# A nanobody against a bamboo shark adhesion protein

The target is the intercellular adhesion molecule N-terminal domain-containing protein of Chiloscyllium punctatum.

Target sequence: MDSRLTSLAECIWLFKLLFIVTATVTGLEVSIDVNPTAVEFGGSIEMNCSTTCPKPTINMEHKAGVNFIRTKGSTWYKDYFPSVQQWDLTPACSVMCISELKEKTANVTVYSK

Starting nanobody, numbered sequentially along the chain: QVQLQESGGGLVQAGGSLRLSCAASGTIGNIRHMGWYRQAPGKERELVASISINGYPMYADSVKGRFTISRDNAKNTVYLQMNSLKPEDTAVYYCAVIARYSPNSDDSLTYWGQGTQVTVSS

Structure prediction before any mutation:
Amino acid sequence: MDSRLTSLAECIWLFKLLFIVTATVTGLEVSIDVNPTAVEFGGSIEMNCSTTCPKPTINMEHKAGVNFIRTKGSTWYKDYFPSVQQWDLTPACSVMCISELKEKTANVTVYSK
Amino acid sequence: QVQLQESGGGLVQAGGSLRLSCAASGTIGNIRHMGWYRQAPGKERELVASISINGYPMYADSVKGRFTISRDNAKNTVYLQMNSLKPEDTAVYYCAVIARYSPNSDDSLTYWGQGTQVTVSS
């Protein structure tokens, strides 16, 4: 902040122009990590969705009938699948943060021996 | 490639109700979320409510308990029931659709409707 402005409108306009480039480094980020990225059918997998949003609404959706165990933090959801029973496993995580919604997906390879 | 048609806006007294509708057409196979944003004069556009392809709703804190989002998958139409309206809900309401760029992409695109005016008088 290199100057004091005499009007609120002038300050807001300069703030927008100068700090949009630099101050937006902290924009909404959503990450979905899977471990392992390739799992044998019937094997176990863990999926973690996390966000930079300080007060998010998080949802990680799976197909109906899929068994998993969910644990939650303030900025993350973790789903553990003790036995993968599907060949098409494409997790998606959605995060709503104040004025923004972002979704991330991950690719998981399900294989057989 | 998604076209959006909003309807249902108008003028209503505080405490009243309105129902917004938005129908999506075109290349709709990659749609992940449908929802509503609003923009009041001099303010940034903000998310009001969204609903996922699987029916999971999300709401801004300012409308939670007063607004209900729903969808009709057969019509690719999303609805926003707005109850207990307040003057601060006055804004242009935009239908929005969030779709994946492609089936294997983790990137998404937002498509916007033309907007419908909602005015809540005191």
């Amino acid at each position: 902040m290199d100057s004091r402005l005499t009007s609120l409108a002038e300050c807001i306009w300069l703030f927008k122009l100068l700090f949009i480039v630099t101050a937006t480094v902290t924009g909404l980020e959503v990450s979905i990590d899977v471990n392992p990225t390739a799992v044998e059918f019937g094997g176990s997998i863990e999926m973690n969705c996390s966000t930079t949003c300080p007060k998010p609404t998080i949802n990680m959706e799976h197909k109906a009938g899929v068994n998993f165990i969910r644990t939650k933090g303030s900025t993350w959801y973790k789903d553990y699948f003790p036995s993968v029973q599907q060949w098409d496993l494409t997790p998606a995580c959605s995060v709503m943060c104040i004025s923004e919604l972002k979704e991330k997906t991950a690719n998981v390879t399900v294989y057989s021996k | 490639q998604v076209q959006l048609q909003e309807s249902g806006g108008g003028l209503v007294q505080a405490g009243g109700s309105l129902r917004l509708s938005c129908a999506a057409s075109g290349t709709i196979g990659n749609i992940r979320h449908m929802g509503w944003y609003r923009q009041a004069p001099g303010k940034e556009r903000e998310l009001v409510a969204s609903i996922s392809i699987n029916g999971y709703p999300m709401y801004a804190d300012s409308v939670k308990g007063r607004f209900t989002i729903s969808r009709d998958n057969a019509k690719n139409t999303v609805y926003l029931q707005m109850n207990s309206l307040k003057p601060e809900d006055t804004a242009v309401y935009y239908c929005a659709v969030i779709a994946r760029y492609s089936p294997n992409s983790d990137d998404s695109l937002t498509y916007w409707g033309q907007g419908t005016q909602v005015t809540v008088s005191s």

Every structure and binding outcome here comes from computational prediction, not from measurement.

## Around target L101 and E103

We begin in the binder's CDR3 with I98->W, where isoleucine rests against target L101. Predicted binding is much stronger, and this variant becomes the parent, the design we build on and compare with. Tryptophan keeps the L101 contact, and binder Y37 gains a hydrogen bond to the backbone of target S99. The broad ring probably covers the leucine more fully.

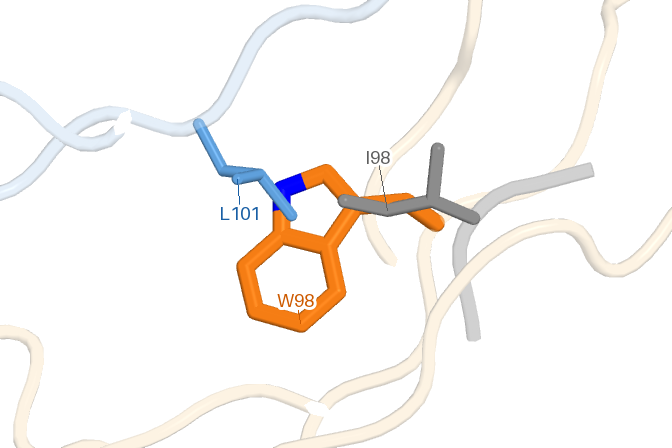
I98->W beside target L101, with the old side chain gray, the new one orange and target residues blue, as in all the close-ups. Here and below, any dashes link polar atoms that lie close in one sampled model; the discussion ignores those that don't recur across predictions.

Next comes H33->W/N54->R. In CDR1, H33 hydrogen-bonds to target S94 and E103 and touches L101, while N54 in CDR2 hydrogen-bonds to target E61. The pair is computed to be highly unfavorable. W33 keeps the histidine's hydrogen bonds, but R54 merely touches E61, and the binder shifts, loosening its hold on target S94 and S99. Added bulk may be responsible, though we cannot say at which position.

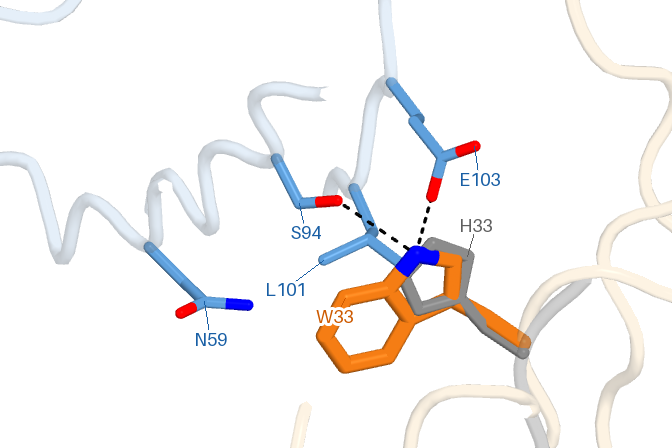
H33->W among target N59, S94, L101 and E103.

R32->L replaces a CDR1 arginine that lies against target E103 and forms a salt bridge with it. Predicted binding is much weaker. Leucine finds no lasting partner, which suggests that the arginine's reach and positive charge matter here.

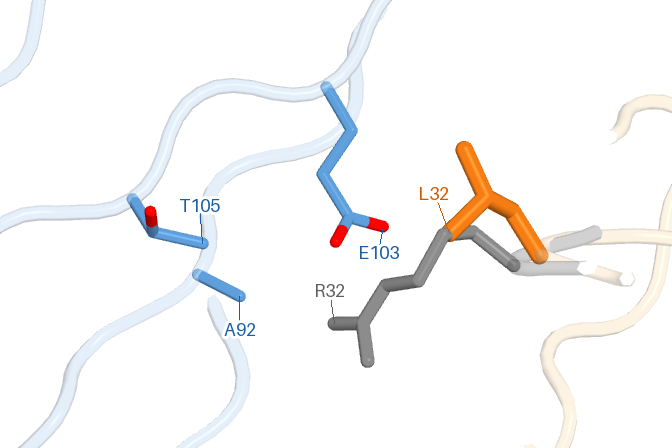
R32->L near target A92, E103 and T105.

## Along the target's strands

Now we take binder N54, the hydrogen-bond partner of target E61, on its own with N54->L. The prediction hardly moves, so we keep the parent. Leucine still touches E61 but cannot hydrogen-bond to it, so that bond appears dispensable.

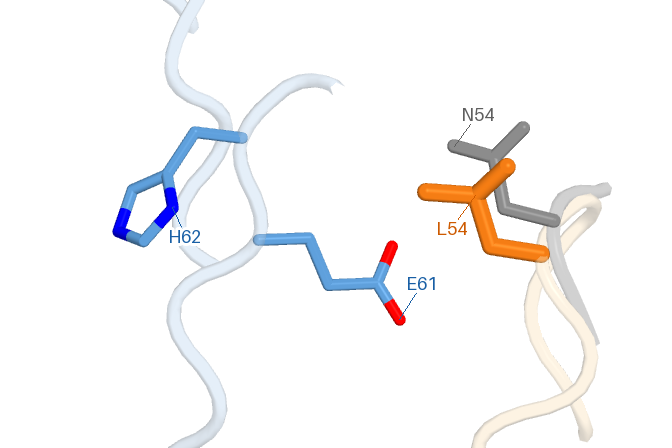
N54->L near target E61 and H62.

Also in CDR2, Y56->W enlarges a ring that leans on target N59. The change is computed to be neutral. Tryptophan reaches E61 as well as N59, but more aromatic surface seems to earn little against these polar residues.

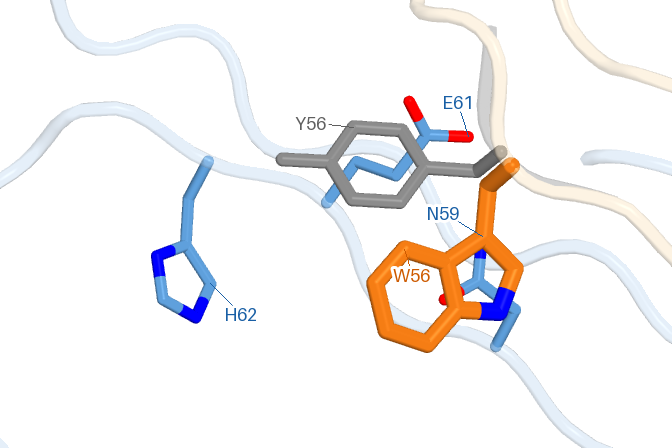
Y56->W near target N59, E61 and H62.

S52->D alters another CDR2 residue that hydrogen-bonds to target E61. This is expected to hurt badly, and the variant has no reliably predicted binding position. We therefore cannot read its contacts, but a likely explanation is that a negative charge now faces the glutamate where a small hydroxyl used to pair with it.

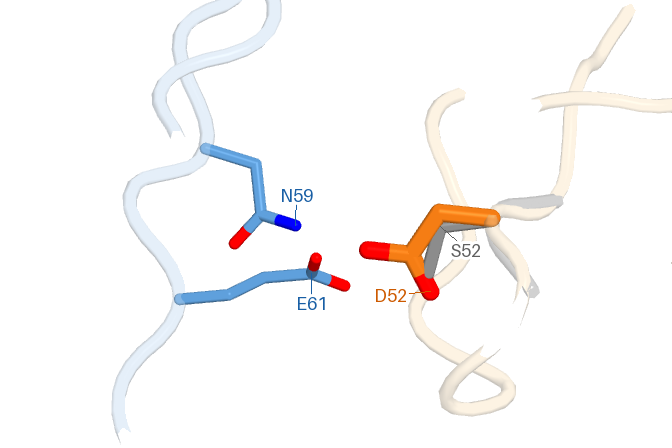
S52->D, laid onto the parent's pose, near target N59 and E61.

In CDR3, D106 sits against target K104 and hydrogen-bonds to T105. With D106->S, predicted binding stays about level. Serine only grazes target E103, K104 and T105, so the aspartate's contacts apparently contribute little overall.

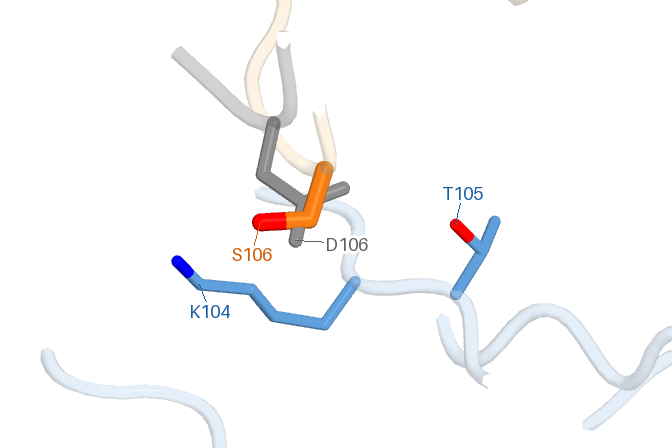
D106->S beside target K104 and T105.

Back in CDR2, M58->I changes a methionine that stretches across target T57, N59, S94 and M96. Here predicted binding is far weaker. Isoleucine retains only M96, and a new salt bridge from binder D107 to target K104 does not make up the difference. A shorter, branched side chain probably cannot span this surface.

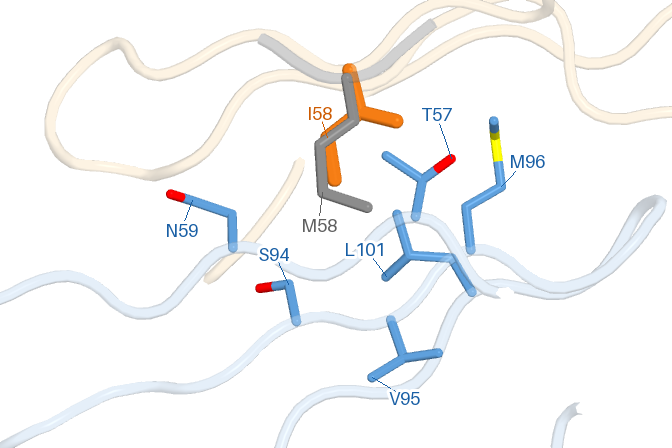
M58->I among target T57, N59, S94, V95, M96 and L101.

Y56->F removes the hydroxyl from the binder ring that touches target N59. Computed binding is essentially unchanged. Like tryptophan, phenylalanine contacts N59 and E61, so the choice of aromatic residue seems to matter little.

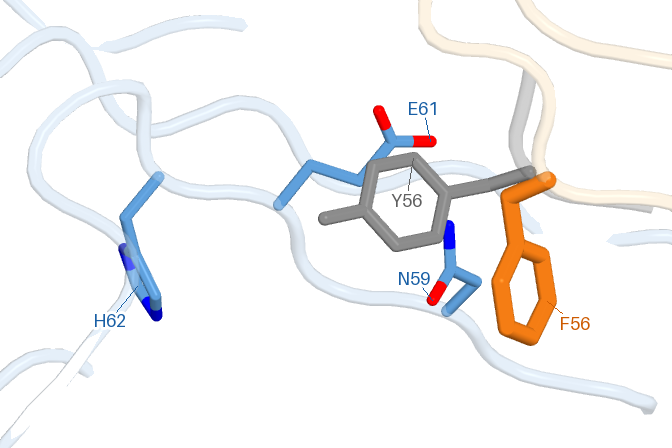
Y56->F near target N59, E61 and H62.

M58->E puts a charge in place of the methionine lying over target T57, N59, S94 and M96. The mutation is computed to be strongly unfavorable. The binder adopts a different pose, with E58 forming a salt bridge to target R70 and a hydrogen bond to Y77. Presumably the original, partly hydrophobic patch accommodates a carboxylate poorly.

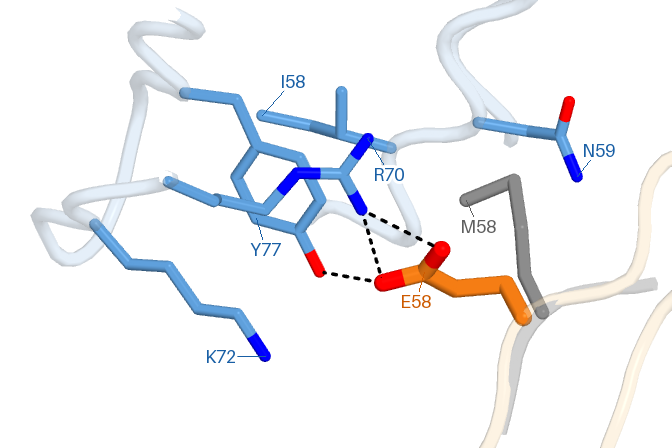
M58->E, with the old binder laid onto the new pose, near target I58, N59, R70, K72 and Y77.

## Facing target S94, M96 and L101

In S50->L/R100->K, the CDR2 serine only brushes target M96 and L101, and the CDR3 arginine forms a salt bridge with target E103. Predicted binding is weaker. L50 presses on both hydrophobic residues and K100 keeps the salt bridge, but the binder shifts. It gains some backbone hydrogen bonds while losing the bonds from H33 to target E103 and from Y37 to target S99. Crowding by the leucine is plausible, though either mutation could contribute.

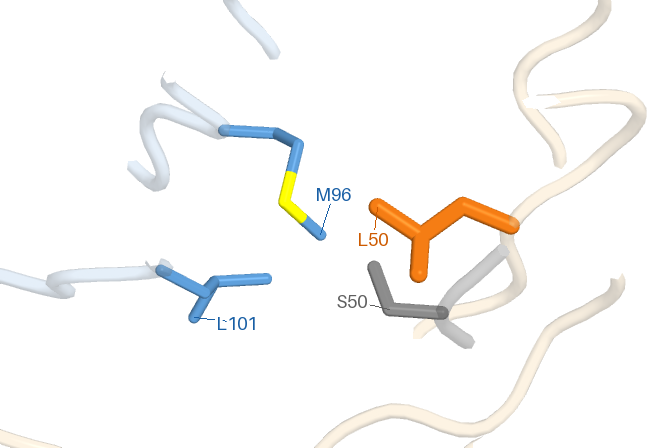
S50->L beside target M96 and L101.

S50->R alone replaces that lightly touching serine with a long, charged side chain. It is expected to hurt a great deal. Arginine hydrogen-bonds to target S94 and meets L101, but the pose moves again. Despite new contacts elsewhere, binder Y37 and L47 let go of target S99, and M58 leaves T57. There may simply be too little room.

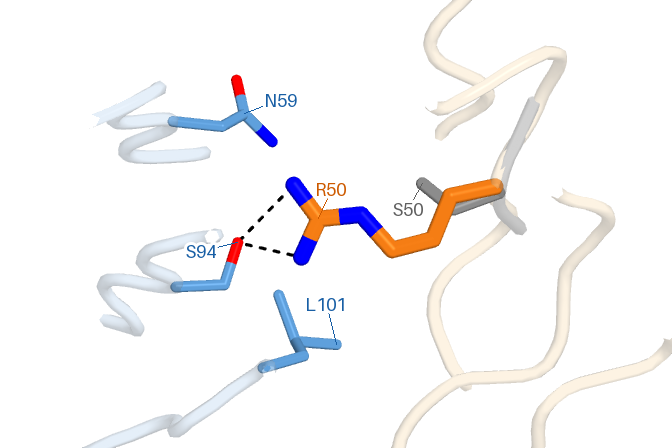
S50->R, with the old binder laid onto the new pose, near target N59, S94 and L101.

S50->M puts a flexible, uncharged side chain at the same spot beside target M96 and L101. Predicted binding falls sharply. Methionine touches L101, but the binder shifts, separating H33 from target E103 and M58 from target S94. Every larger residue tried here comes with a displaced pose, which points to size more than charge.

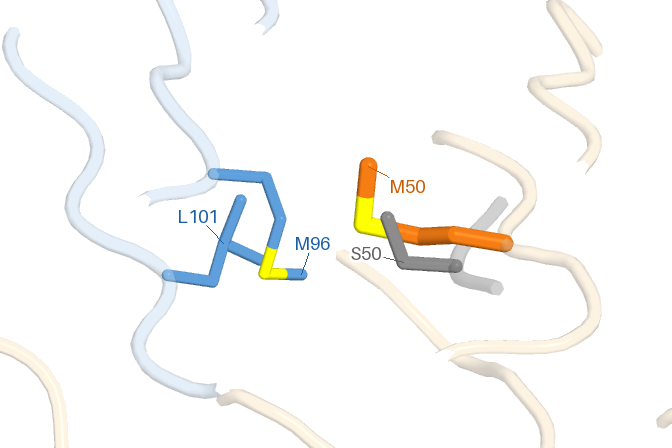
S50->M beside target M96 and L101.

H33->R/D106->S changes the histidine that bonds to target S94 and E103, along with the aspartate at target K104 and T105. Together they are computed to be neutral, and the parent stays. R33 forms salt bridges with E61 and E103 while keeping the S94 bond, and S106 bonds to T105 through the backbone. Elsewhere, binder Y37 loses its bond to target S99 as L47 gains one. Arginine seems to suit these acidic neighbors, yet the added contacts bring no net predicted gain.

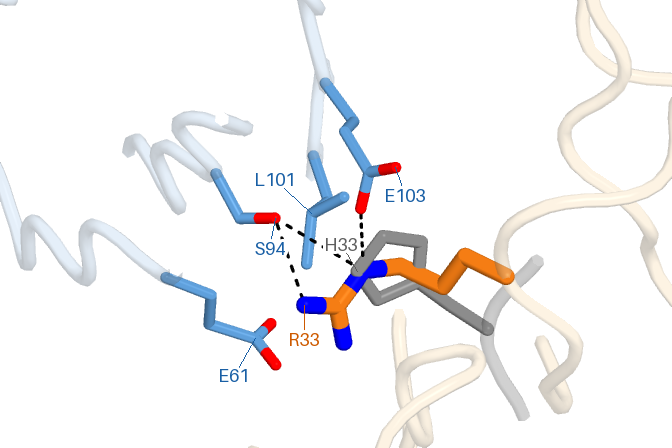
H33->R among target E61, S94, L101 and E103.

## The edges of the interface

T110->I changes a CDR3 threonine that has no persistent contact with the target. Predicted binding is stronger, and this becomes the parent. Isoleucine makes no lasting contact either, so the contacts do not explain the gain. An effect on the loop's own shape is one possibility.

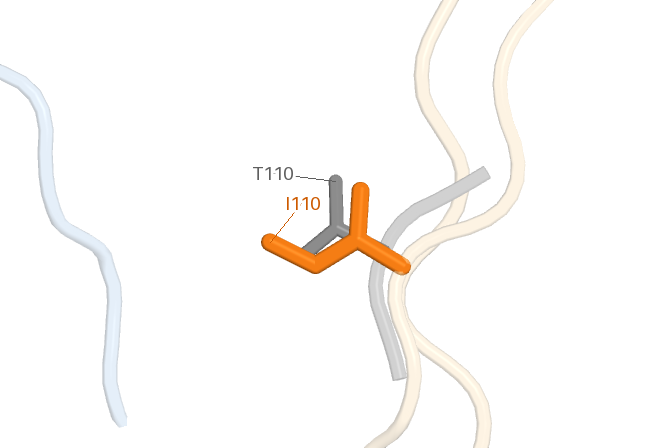
T110->I, with no target residue close enough to be drawn.

Y56->Q/S108->M combines a change to the ring on target N59 with one to a CDR3 serine that lacks a steady partner. The pair is expected to help, and we carry both forward. Q56 lies against N59 and E61, and M108 reaches target K102. Binder M58 adds contact with target L101 and D106 with T105, while R32 loses close packing with E103 but keeps its salt bridge. Glutamine may suit its polar neighbors, and methionine may cover the lysine's hydrocarbon stem, but we cannot divide the credit.

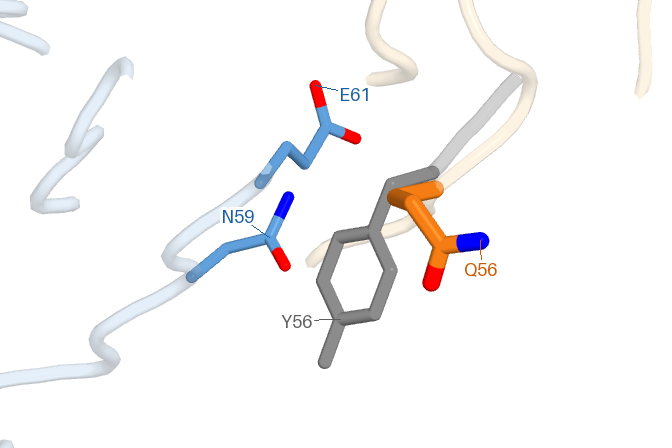
Y56->Q beside target N59 and E61.

Y59->L replaces a CDR2 tyrosine that only skims target M96. Against the new parent, predicted binding is about the same. Leucine brushes target T57 and M96, and binder M108 loses touch with K102. Position 59 seems peripheral, and the K102 contact may not be essential.

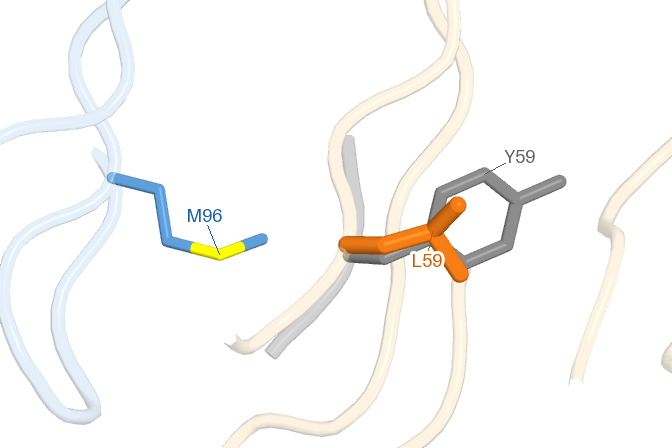
Y59->L near target M96.

We return to N54->L in this parent, where the asparagine still hydrogen-bonds to target E61. The mutation is computed to make no real difference. As before, leucine keeps the contact without the bond, supporting the idea that this position is tolerant.

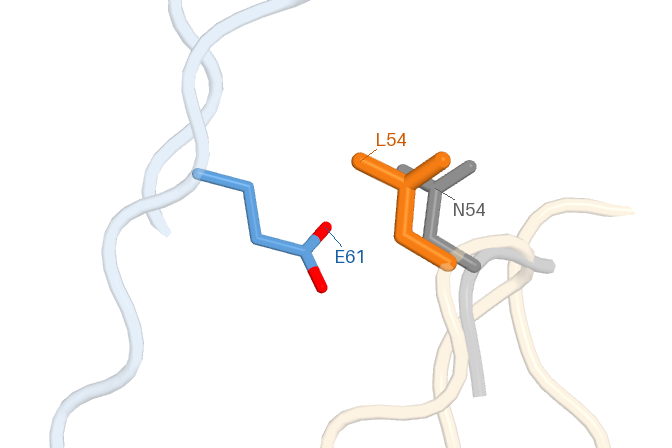
N54->L beside target E61.

G29->D/N54->L pairs that same replacement at target E61 with a change to a CDR1 glycine that makes no regular target contact. Predicted binding holds steady, and neither mutation is kept. L54 again touches E61, while D29 finds no partner, so its charge probably sits outside the interface.

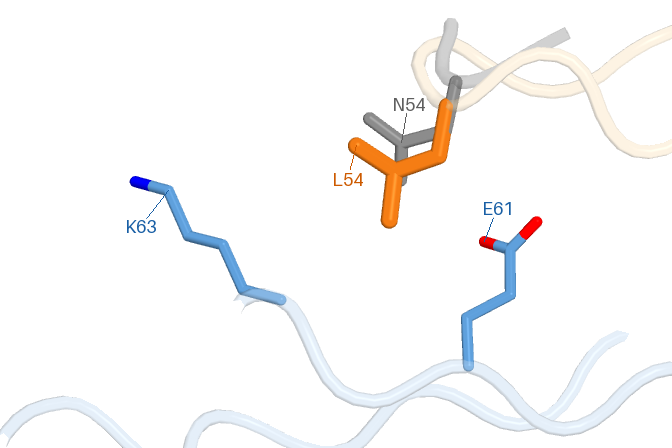
N54->L near target E61 and K63.

## What this target wants

The best design overall carries Y56->Q/I98->W/S108->M/T110->I. Its predicted binding is much stronger than that of the starting nanobody, and its interface is modelled with confidence.

Final sequence: QVQLQESGGGLVQAGGSLRLSCAASGTIGNIRHMGWYRQAPGKERELVASISINGQPMYADSVKGRFTISRDNAKNTVYLQMNSLKPEDTAVYYCAVWARYSPNSDDMLIYWGQGTQVTVSS

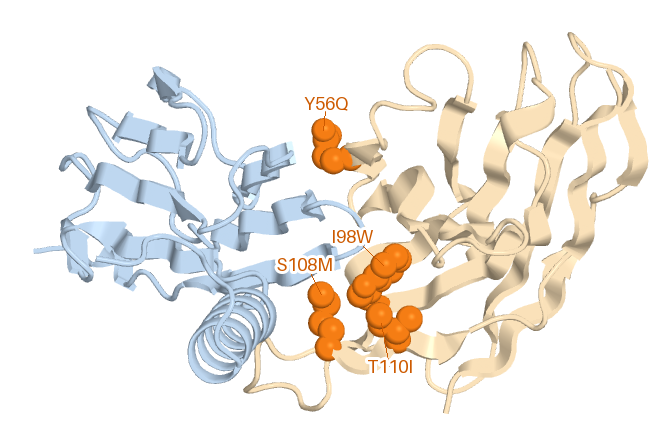
The whole final complex, with the target pale blue, the binder pale orange and the side chains that differ from the start shown as orange spheres.

The predictions favor hydrophobic coverage of target M96 and L101. That means a large aromatic residue at binder position 98 and a long, flexible methionine at 58, which also reaches target T57. Beside them, framework residues Y37 and L47 hold the target's loop at S99, partly through backbone hydrogen bonds.

Around that patch, the predictions favor partners for the target's acidic residues. Binder R32 supplies a positive charge for E103, H33 hydrogen-bonds to S94 and E103, and a small, neutral S52 bonds to E61. Binder positions 29, 54, 59 and 106 tolerate the substitutions tried, and 56 accepts several side chains. Q56 with M108 is favored as a pair, and I110 is favored for reasons the contacts leave open.

The changes to avoid, on these predictions, are a larger residue at binder position 50, an acid at 52 or 58, a short branched residue at 58, and a hydrophobic replacement for R32. A new contact is a poor trade when it pushes the binder away from the ones it already makes.